A lysine on one of the target's helices stands out at this site, because the starting nanobody both packs against it and hydrogen bonds to it. The target is an FMN-binding domain-containing protein from Cetobacterium, possibly just one domain of it. All structures here are computed, as is every verdict on whether binding rises, falls or holds.

Target: MKKILIFSFLISTLTFSSESIGVGKDDKYGYEIKLKLEKDSNGKIKNIEILEDNTKKSISRKALPKLIAEAKIKNSADIDSIAGATYTSDVFKKALKAALENTK

Starting nanobody: EVQLAESGGGLVEPGGSLRLSCAASGRTISMIFQGWGRQAPGKQRELVATILADGSTIYVDSVKGRFTISRDNAKNTVYLQMNSLKPEDTAVYYCNANMKRGVFGTYSSWGQGTQVTVSS

Folding the sequences together gives this model.
Amino acid sequence: MKKILIFSFLISTLTFSSESIGVGKDDKYGYEIKLKLEKDSNGKIKNIEILEDNTKKSISRKALPKLIAEAKIKNSADIDSIAGATYTSDVFKKALKAALENTK
Amino acid sequence: EVQLAESGGGLVEPGGSLRLSCAASGRTISMIFQGWGRQAPGKQRELVATILADGSTIYVDSVKGRFTISRDNAKNTVYLQMNSLKPEDTAVYYCNANMKRGVFGTYSSWGQGTQVTVSS
């Protein structure tokens, strides 16, 4: 009976997702959004988490979900601003653009 | 954790209609917005429709005017009405929920998918 020692080399596939931080600021009022971006292995926007937001909360509560949803469906920071939430939209877009540029 | 259950997929001729349903259970109070994605053969999954808590909707251009997303909050169910179906709409359709993370952050949760096939 032939004894064959088969060395099974288990190659673990490393699944890479990228995380980055983006900060957007406006020049006039000091509004700032800091967000964490997670992209999947295909480079698509997977998750967006708002870490800091000093914009007006009544506006952000309604605008940020829409901005996040738009960014995810377009897979881009190049999204429409929300009517009545121009500064929140601009600061969010700047933050997301910065996060996208920081990921490798 | 939320659990998402899709139904309503099938085989349909071009120009036909289908209505997909997604029942959500579990931690549904944490859902910020919901939607539908699809993955065609050999392609990456793409979001095609989103509905937010205030009822506003977002669509990709390729389905605007043909697909309508709606929600029944009492049933925790989201629907996708698909009209004027084309062969390029052939895909596995996935229900999507974006769950609260942090102050205004989200992360995605996905269902298991339902097959839609549009062929003559």

Numbering runs sequentially along each chain, with no antibody scheme, making that lysine Lys72. Each mutant is compared with the parent, the best design up to that point.

## Mutant 1: F33M

Phe33 in CDR1 rests on Ile68 and Ala69 of the target helix. With methionine, the modelled interface deteriorates sharply. Met33 reaches only Ala69, while binder Ile32 loses target Pro65 and binder Phe104 loses target Ile50. A flexible chain probably cannot fill the space as the flat ring does.

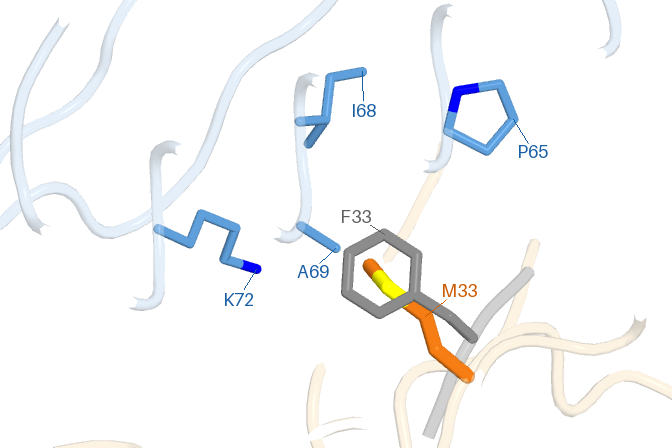
F33M near target Pro65, Ile68, Ala69 and Lys72, with the old side chain gray, the new one orange and target residues blue. Only one of the repeated predictions is pictured each time, with dashes for its possible hydrogen bonds; some don't hold up in repeat predictions, and the text doesn't count them.

## Mutant 2: T106S

Thr106 in CDR3 only grazes the target's Asn47, Ile48, Ile68 and Lys72. Serine leaves the modelled interface essentially unchanged. It makes a backbone-to-backbone hydrogen bond with Ile48, but binder Ile32 loses target Pro65, perhaps offsetting that. The parent stays.

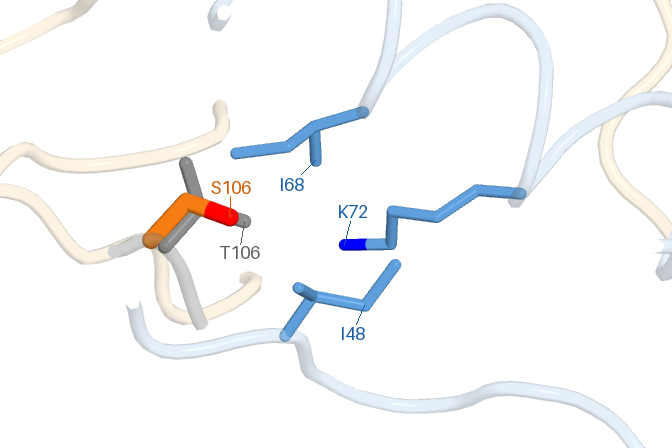
T106S with target Ile48, Ile68 and Lys72.

## Mutant 3: I58D

Ile58 in CDR2 lies against the target's Ala69, Glu70 and Ile73. Aspartate is computed to be highly unfavorable, and no reliable binding mode emerges. Plausibly it removes hydrophobic cover while putting a negative charge beside Glu70.

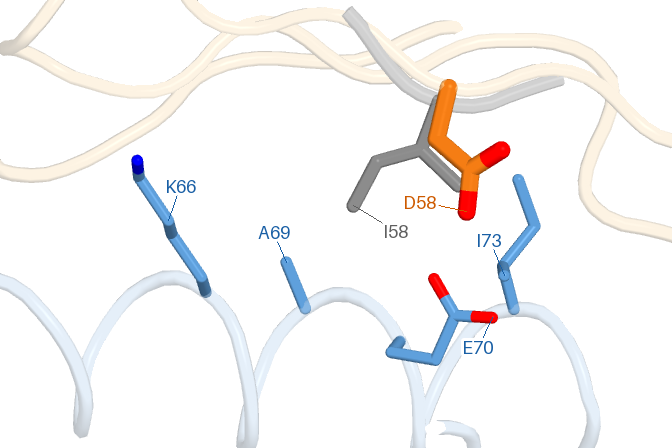
I58D laid onto the parent's pose, with target Lys66, Ala69, Glu70 and Ile73.

## Mutant 4: L52E

Leu52, also in CDR2, covers the target's Pro65 and Lys66. The modelled interface deteriorates badly with glutamate, and the nanobody cannot be placed with confidence. Despite the lysine's charge, this spot probably needs nonpolar contact with the proline ring and the lysine's carbon chain.

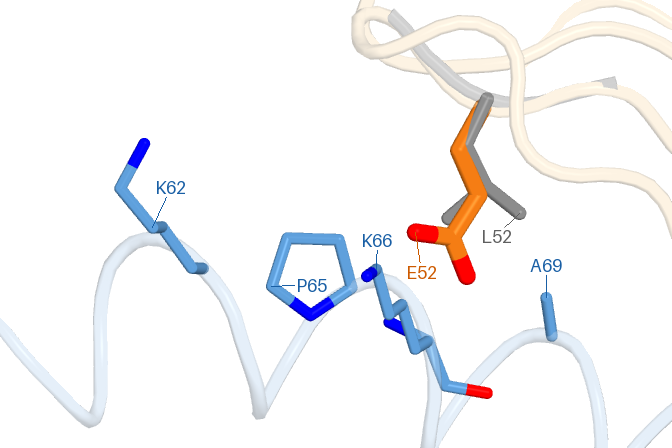
L52E superimposed on the parent's pose, with target Lys62, Pro65, Lys66 and Ala69.

## Mutant 5: T50F

Thr50 in CDR2 hardly reaches the target's Ala69 and Ile73. With phenylalanine, the modelled interface improves. The ring packs against both, likely filling a hydrophobic gap that threonine leaves open. Binder Arg101 also gains a salt bridge to target Glu38. This mutant becomes the parent.

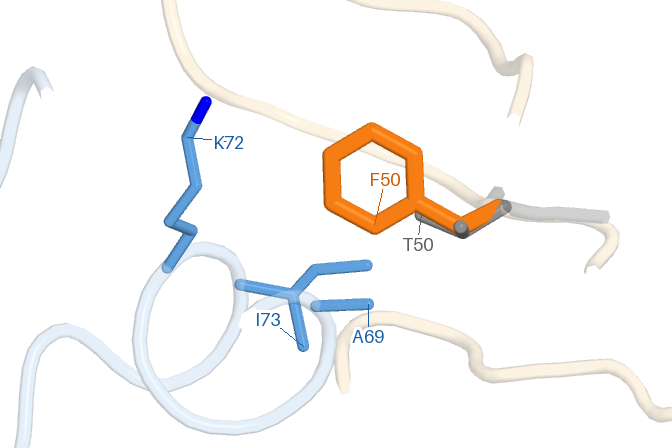
T50F with target Ala69, Lys72 and Ile73.

## Mutant 6: V103E

Val103 in CDR3 just brushes the target's Ile50. Glutamate is computed to be favorable and is carried forward. It lies along target Lys57 and forms a salt bridge with it, the likeliest source of the gain. Binder Phe104 shifts onto target Lys57 and Ser60, giving up Pro65 and a backbone hydrogen bond with Ile50, while binder Phe33 picks up Pro65.

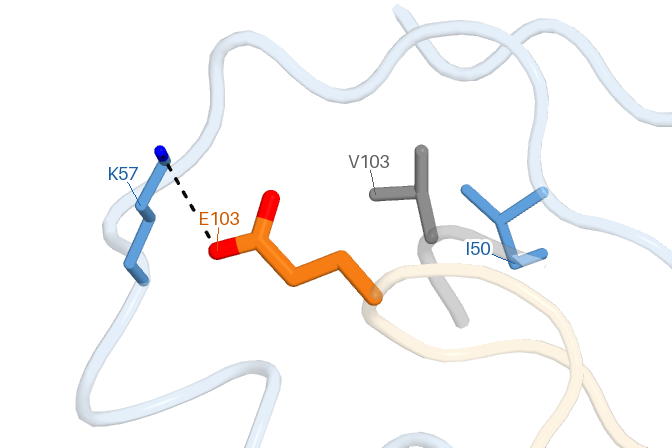
V103E with target Ile50 and Lys57.

## Mutant 7: G105A

Gly105 in CDR3 makes only glancing contact with the target's Ile48, Glu49, Ile50 and Ile68. Adding a methyl group makes the modelled interface deteriorate. Ala105 packs on Glu49, but binder Arg101 loses that contact, and binder Glu103 and Phe104 stop packing on target Lys57. Even a small side chain seems to displace the loop, so glycine stays.

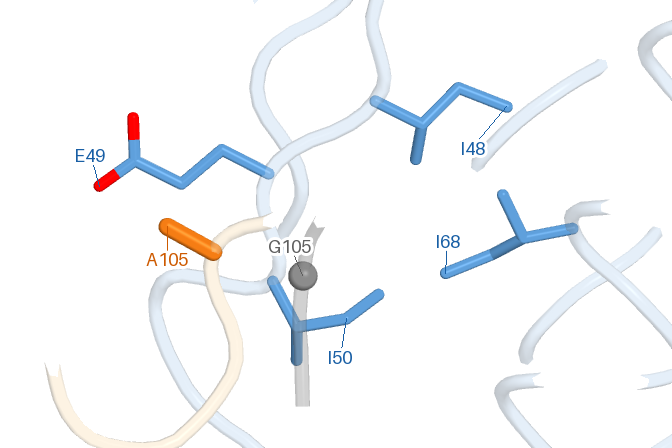
G105A with target Ile48, Glu49, Ile50 and Ile68.

## Mutant 8: R101I

In the current parent, Arg101 of CDR3 leans on the target's Glu49. The isoleucine replacement is computed to be roughly neutral. It makes the same contact, suggesting that the positive charge adds little here. Arginine is retained.

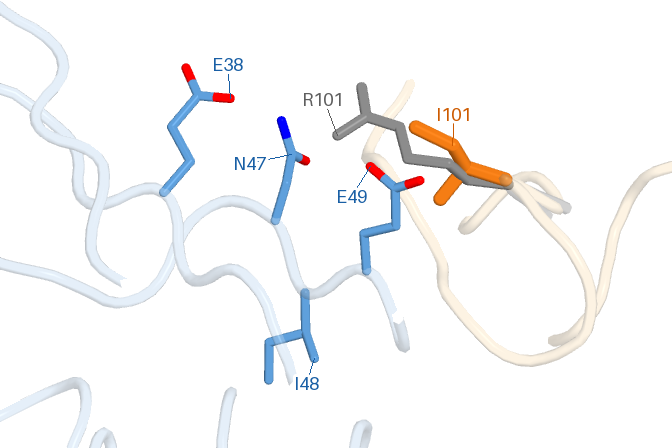
R101I with target Glu38, Asn47, Ile48 and Glu49.

## Mutant 9: G105R

Arginine now replaces Gly105, which skims the target strand from Ile48 to Ile50. The result is computed to be unfavorable. Arg105 forms a salt bridge with target Glu49, and binder Thr106 gains hydrogen bonds, but the new charge sits close to target Lys36. As with alanine, binder Arg101 and Glu103 lose their packing, so loop disturbance is probably the shared cost.

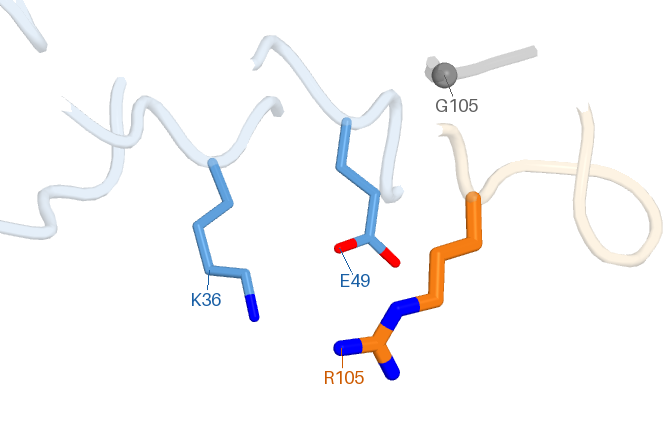
G105R with target Lys36 and Glu49, the old binder laid onto the new pose.

## Mutant 10: S108Q

Ser108 in CDR3 hydrogen bonds to the target's Lys72 and, through its backbone, to Asn47. The modelled interface improves with glutamine, giving a new parent. Gln108 keeps both bonds and also packs on target Lys46, so its longer reach probably helps. Binder Phe50 gains contact with Lys72, although binder Asn98 loses its bond to that lysine and binder Leu47 leaves target Ile73.

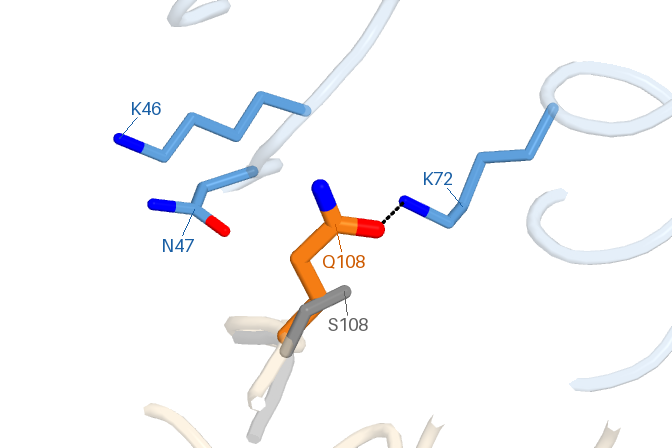
S108Q with target Lys46, Asn47 and Lys72.

## Mutant 11: Y107E

Tyr107 in CDR3 sits against the target's Asn47. Glutamate makes no appreciable difference to the modelled interface and is not kept. It touches Asn47 too, and binder Thr106 gains contact with target Ile68. The ring appears dispensable.

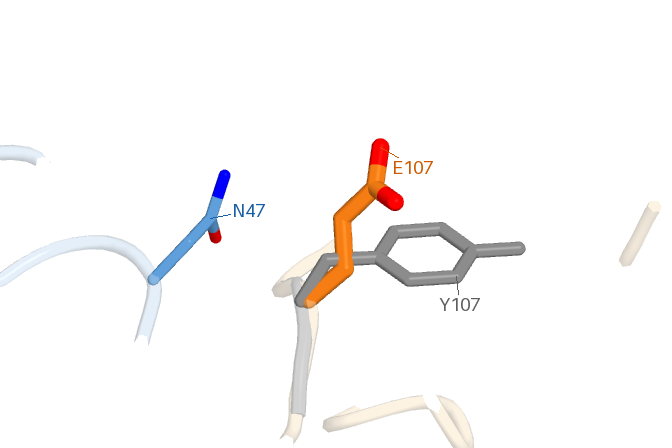
Y107E beside target Asn47.

## Mutant 12: F33Y

Phe33 now contacts the target's Pro65, Ile68 and Ala69, and this replacement adds a hydroxyl to its ring. That is computed to be strongly unfavorable, with no dependable model of the complex. Together with the methionine result, it suggests a snug nonpolar site closely matched to phenylalanine.

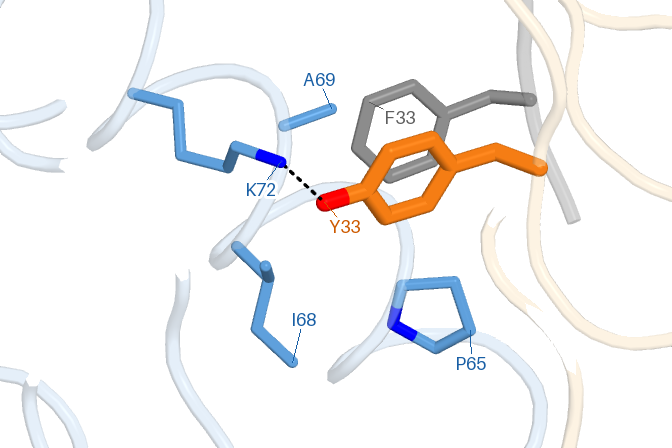
F33Y with target Pro65, Ile68, Ala69 and Lys72.

## Mutant 13: Y107T

Threonine takes the place of Tyr107, whose partner is the target's Asn47. The modelled interface holds about level, and the parent stands. Thr107 packs on Asn47 and hydrogen bonds to it, perhaps gaining little because water can satisfy the same groups.

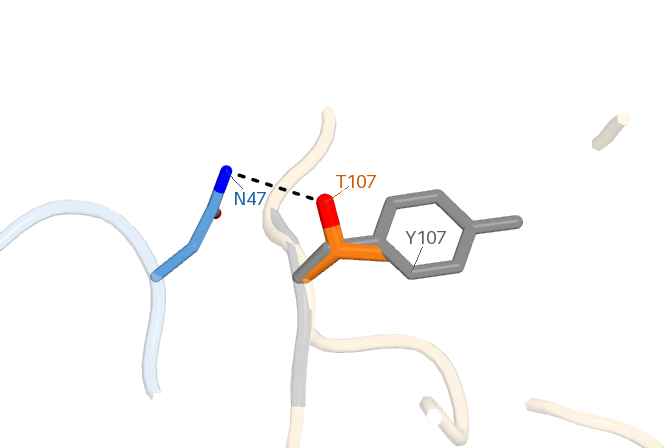
Y107T beside target Asn47.

## Mutant 14: G105N

Gly105, lightly touching the target's Ile48, Glu49 and Ile50, becomes asparagine. Here the modelled interface deteriorates severely. Asn105 packs on Glu49 and hydrogen bonds to the Ile50 backbone, and new polar contacts appear elsewhere. Yet binder Arg101 and Glu103 again lose their packing, and binder Phe50 leaves target Lys72. The loop seems to depend on glycine's small size or backbone freedom.

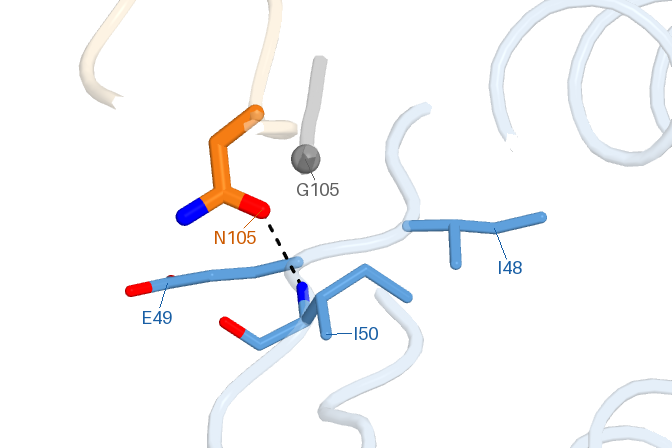
G105N with target Ile48, Glu49 and Ile50.

## Mutant 15: T106N

In this parent, Thr106 pairs backbone to backbone with the target's Ile48. Asparagine is computed to be about equivalent and is not adopted. It keeps that pairing, hydrogen bonds to the backbone of target Lys46 and Ile48, and packs on Asn47 and Ile68. Binder Phe33 gains target Lys72 while Ile32 loses Pro65. More contacts need not mean stronger predicted binding.

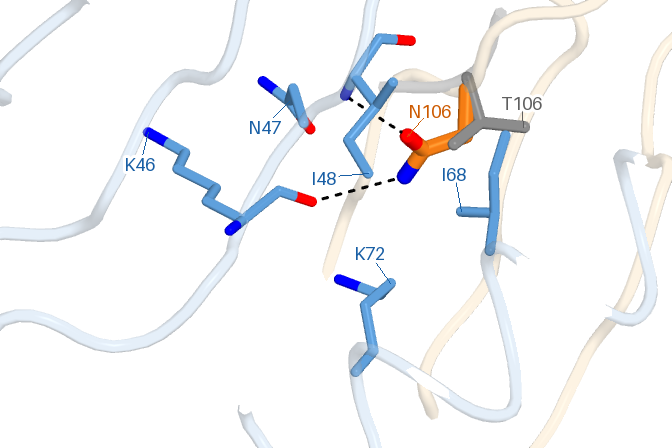
T106N with target Lys46, Asn47, Ile48, Ile68 and Lys72.

## Mutant 16: T106S

Serine is tested in the current background, where Thr106 already has its backbone bond to target Ile48. The replacement is computed to be unfavorable. That bond survives, but binder Ile32 loses target Pro65, and the hydrogen bond to target Lys72 passes from Gln108 to Asn98. The contrast with mutant 2 suggests that context matters, though the contacts do not fully explain it.

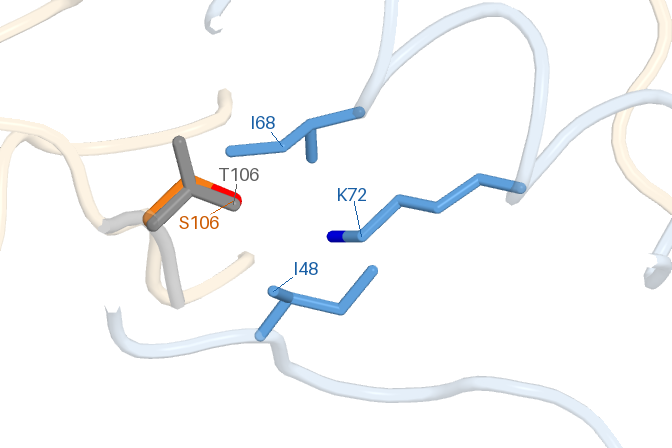
T106S in the later parent, with target Ile48, Ile68 and Lys72.

## Mutant 17: F104K

Phe104 in CDR3 nestles among the target's Ile50, Lys57, Ser60, Arg61 and Leu64. Lysine makes the modelled interface deteriorate drastically. Lys104 forms a salt bridge with target Asp53 but, of the old partners, keeps only Ile50. Packing by binder Phe33, Phe50 and Glu103 also suffers. An ion pair apparently cannot replace a ring wedged between strand and helix.

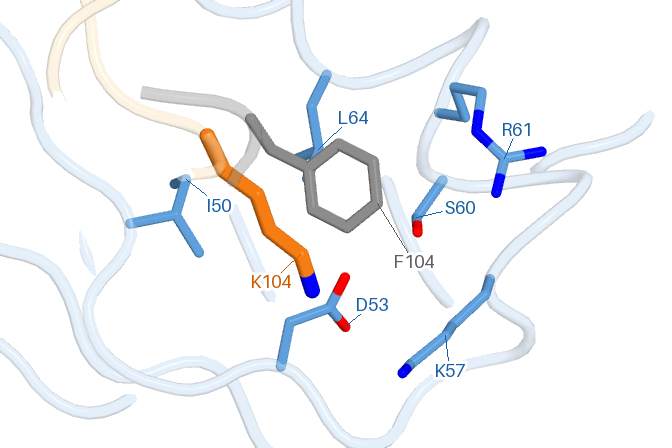
F104K with target Ile50, Asp53, Lys57, Ser60, Arg61 and Leu64.

## What the target wants

The best design is mutant 10, carrying T50F, V103E and S108Q. Its interface is confidently predicted and is computed to be far more favorable than the starting one.

Final nanobody: EVQLAESGGGLVEPGGSLRLSCAASGRTISMIFQGWGRQAPGKQRELVAFILADGSTIYVDSVKGRFTISRDNAKNTVYLQMNSLKPEDTAVYYCNANMKRGEFGTYQSWGQGTQVTVSS

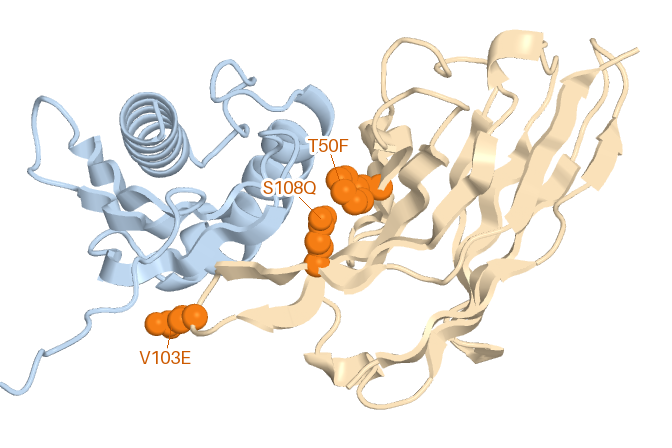
The final complex, with the target pale blue, the binder pale orange and side chains that differ from the start as orange spheres.

The predictions favor hydrophobic cover along the target helix from Pro65 to Ile73, supplied by binder Phe33, Phe50, Leu52 and Ile58. In CDR3, they favor phenylalanine at 104 between target Ile50 and Leu64, glutamate at 103 facing target Lys57, and glutamine at 108 reaching target Lys46 and Lys72. Binder positions 101 and 107 tolerate the replacements tested, while 106 pairs with the target strand through its backbone and accepts threonine or asparagine.

The predictions argue against charges at binder positions 52, 58 and 104, methionine or tyrosine at 33, serine at 106 in the final background, and giving up Gly105, even for a side chain that adds a hydrogen bond or salt bridge.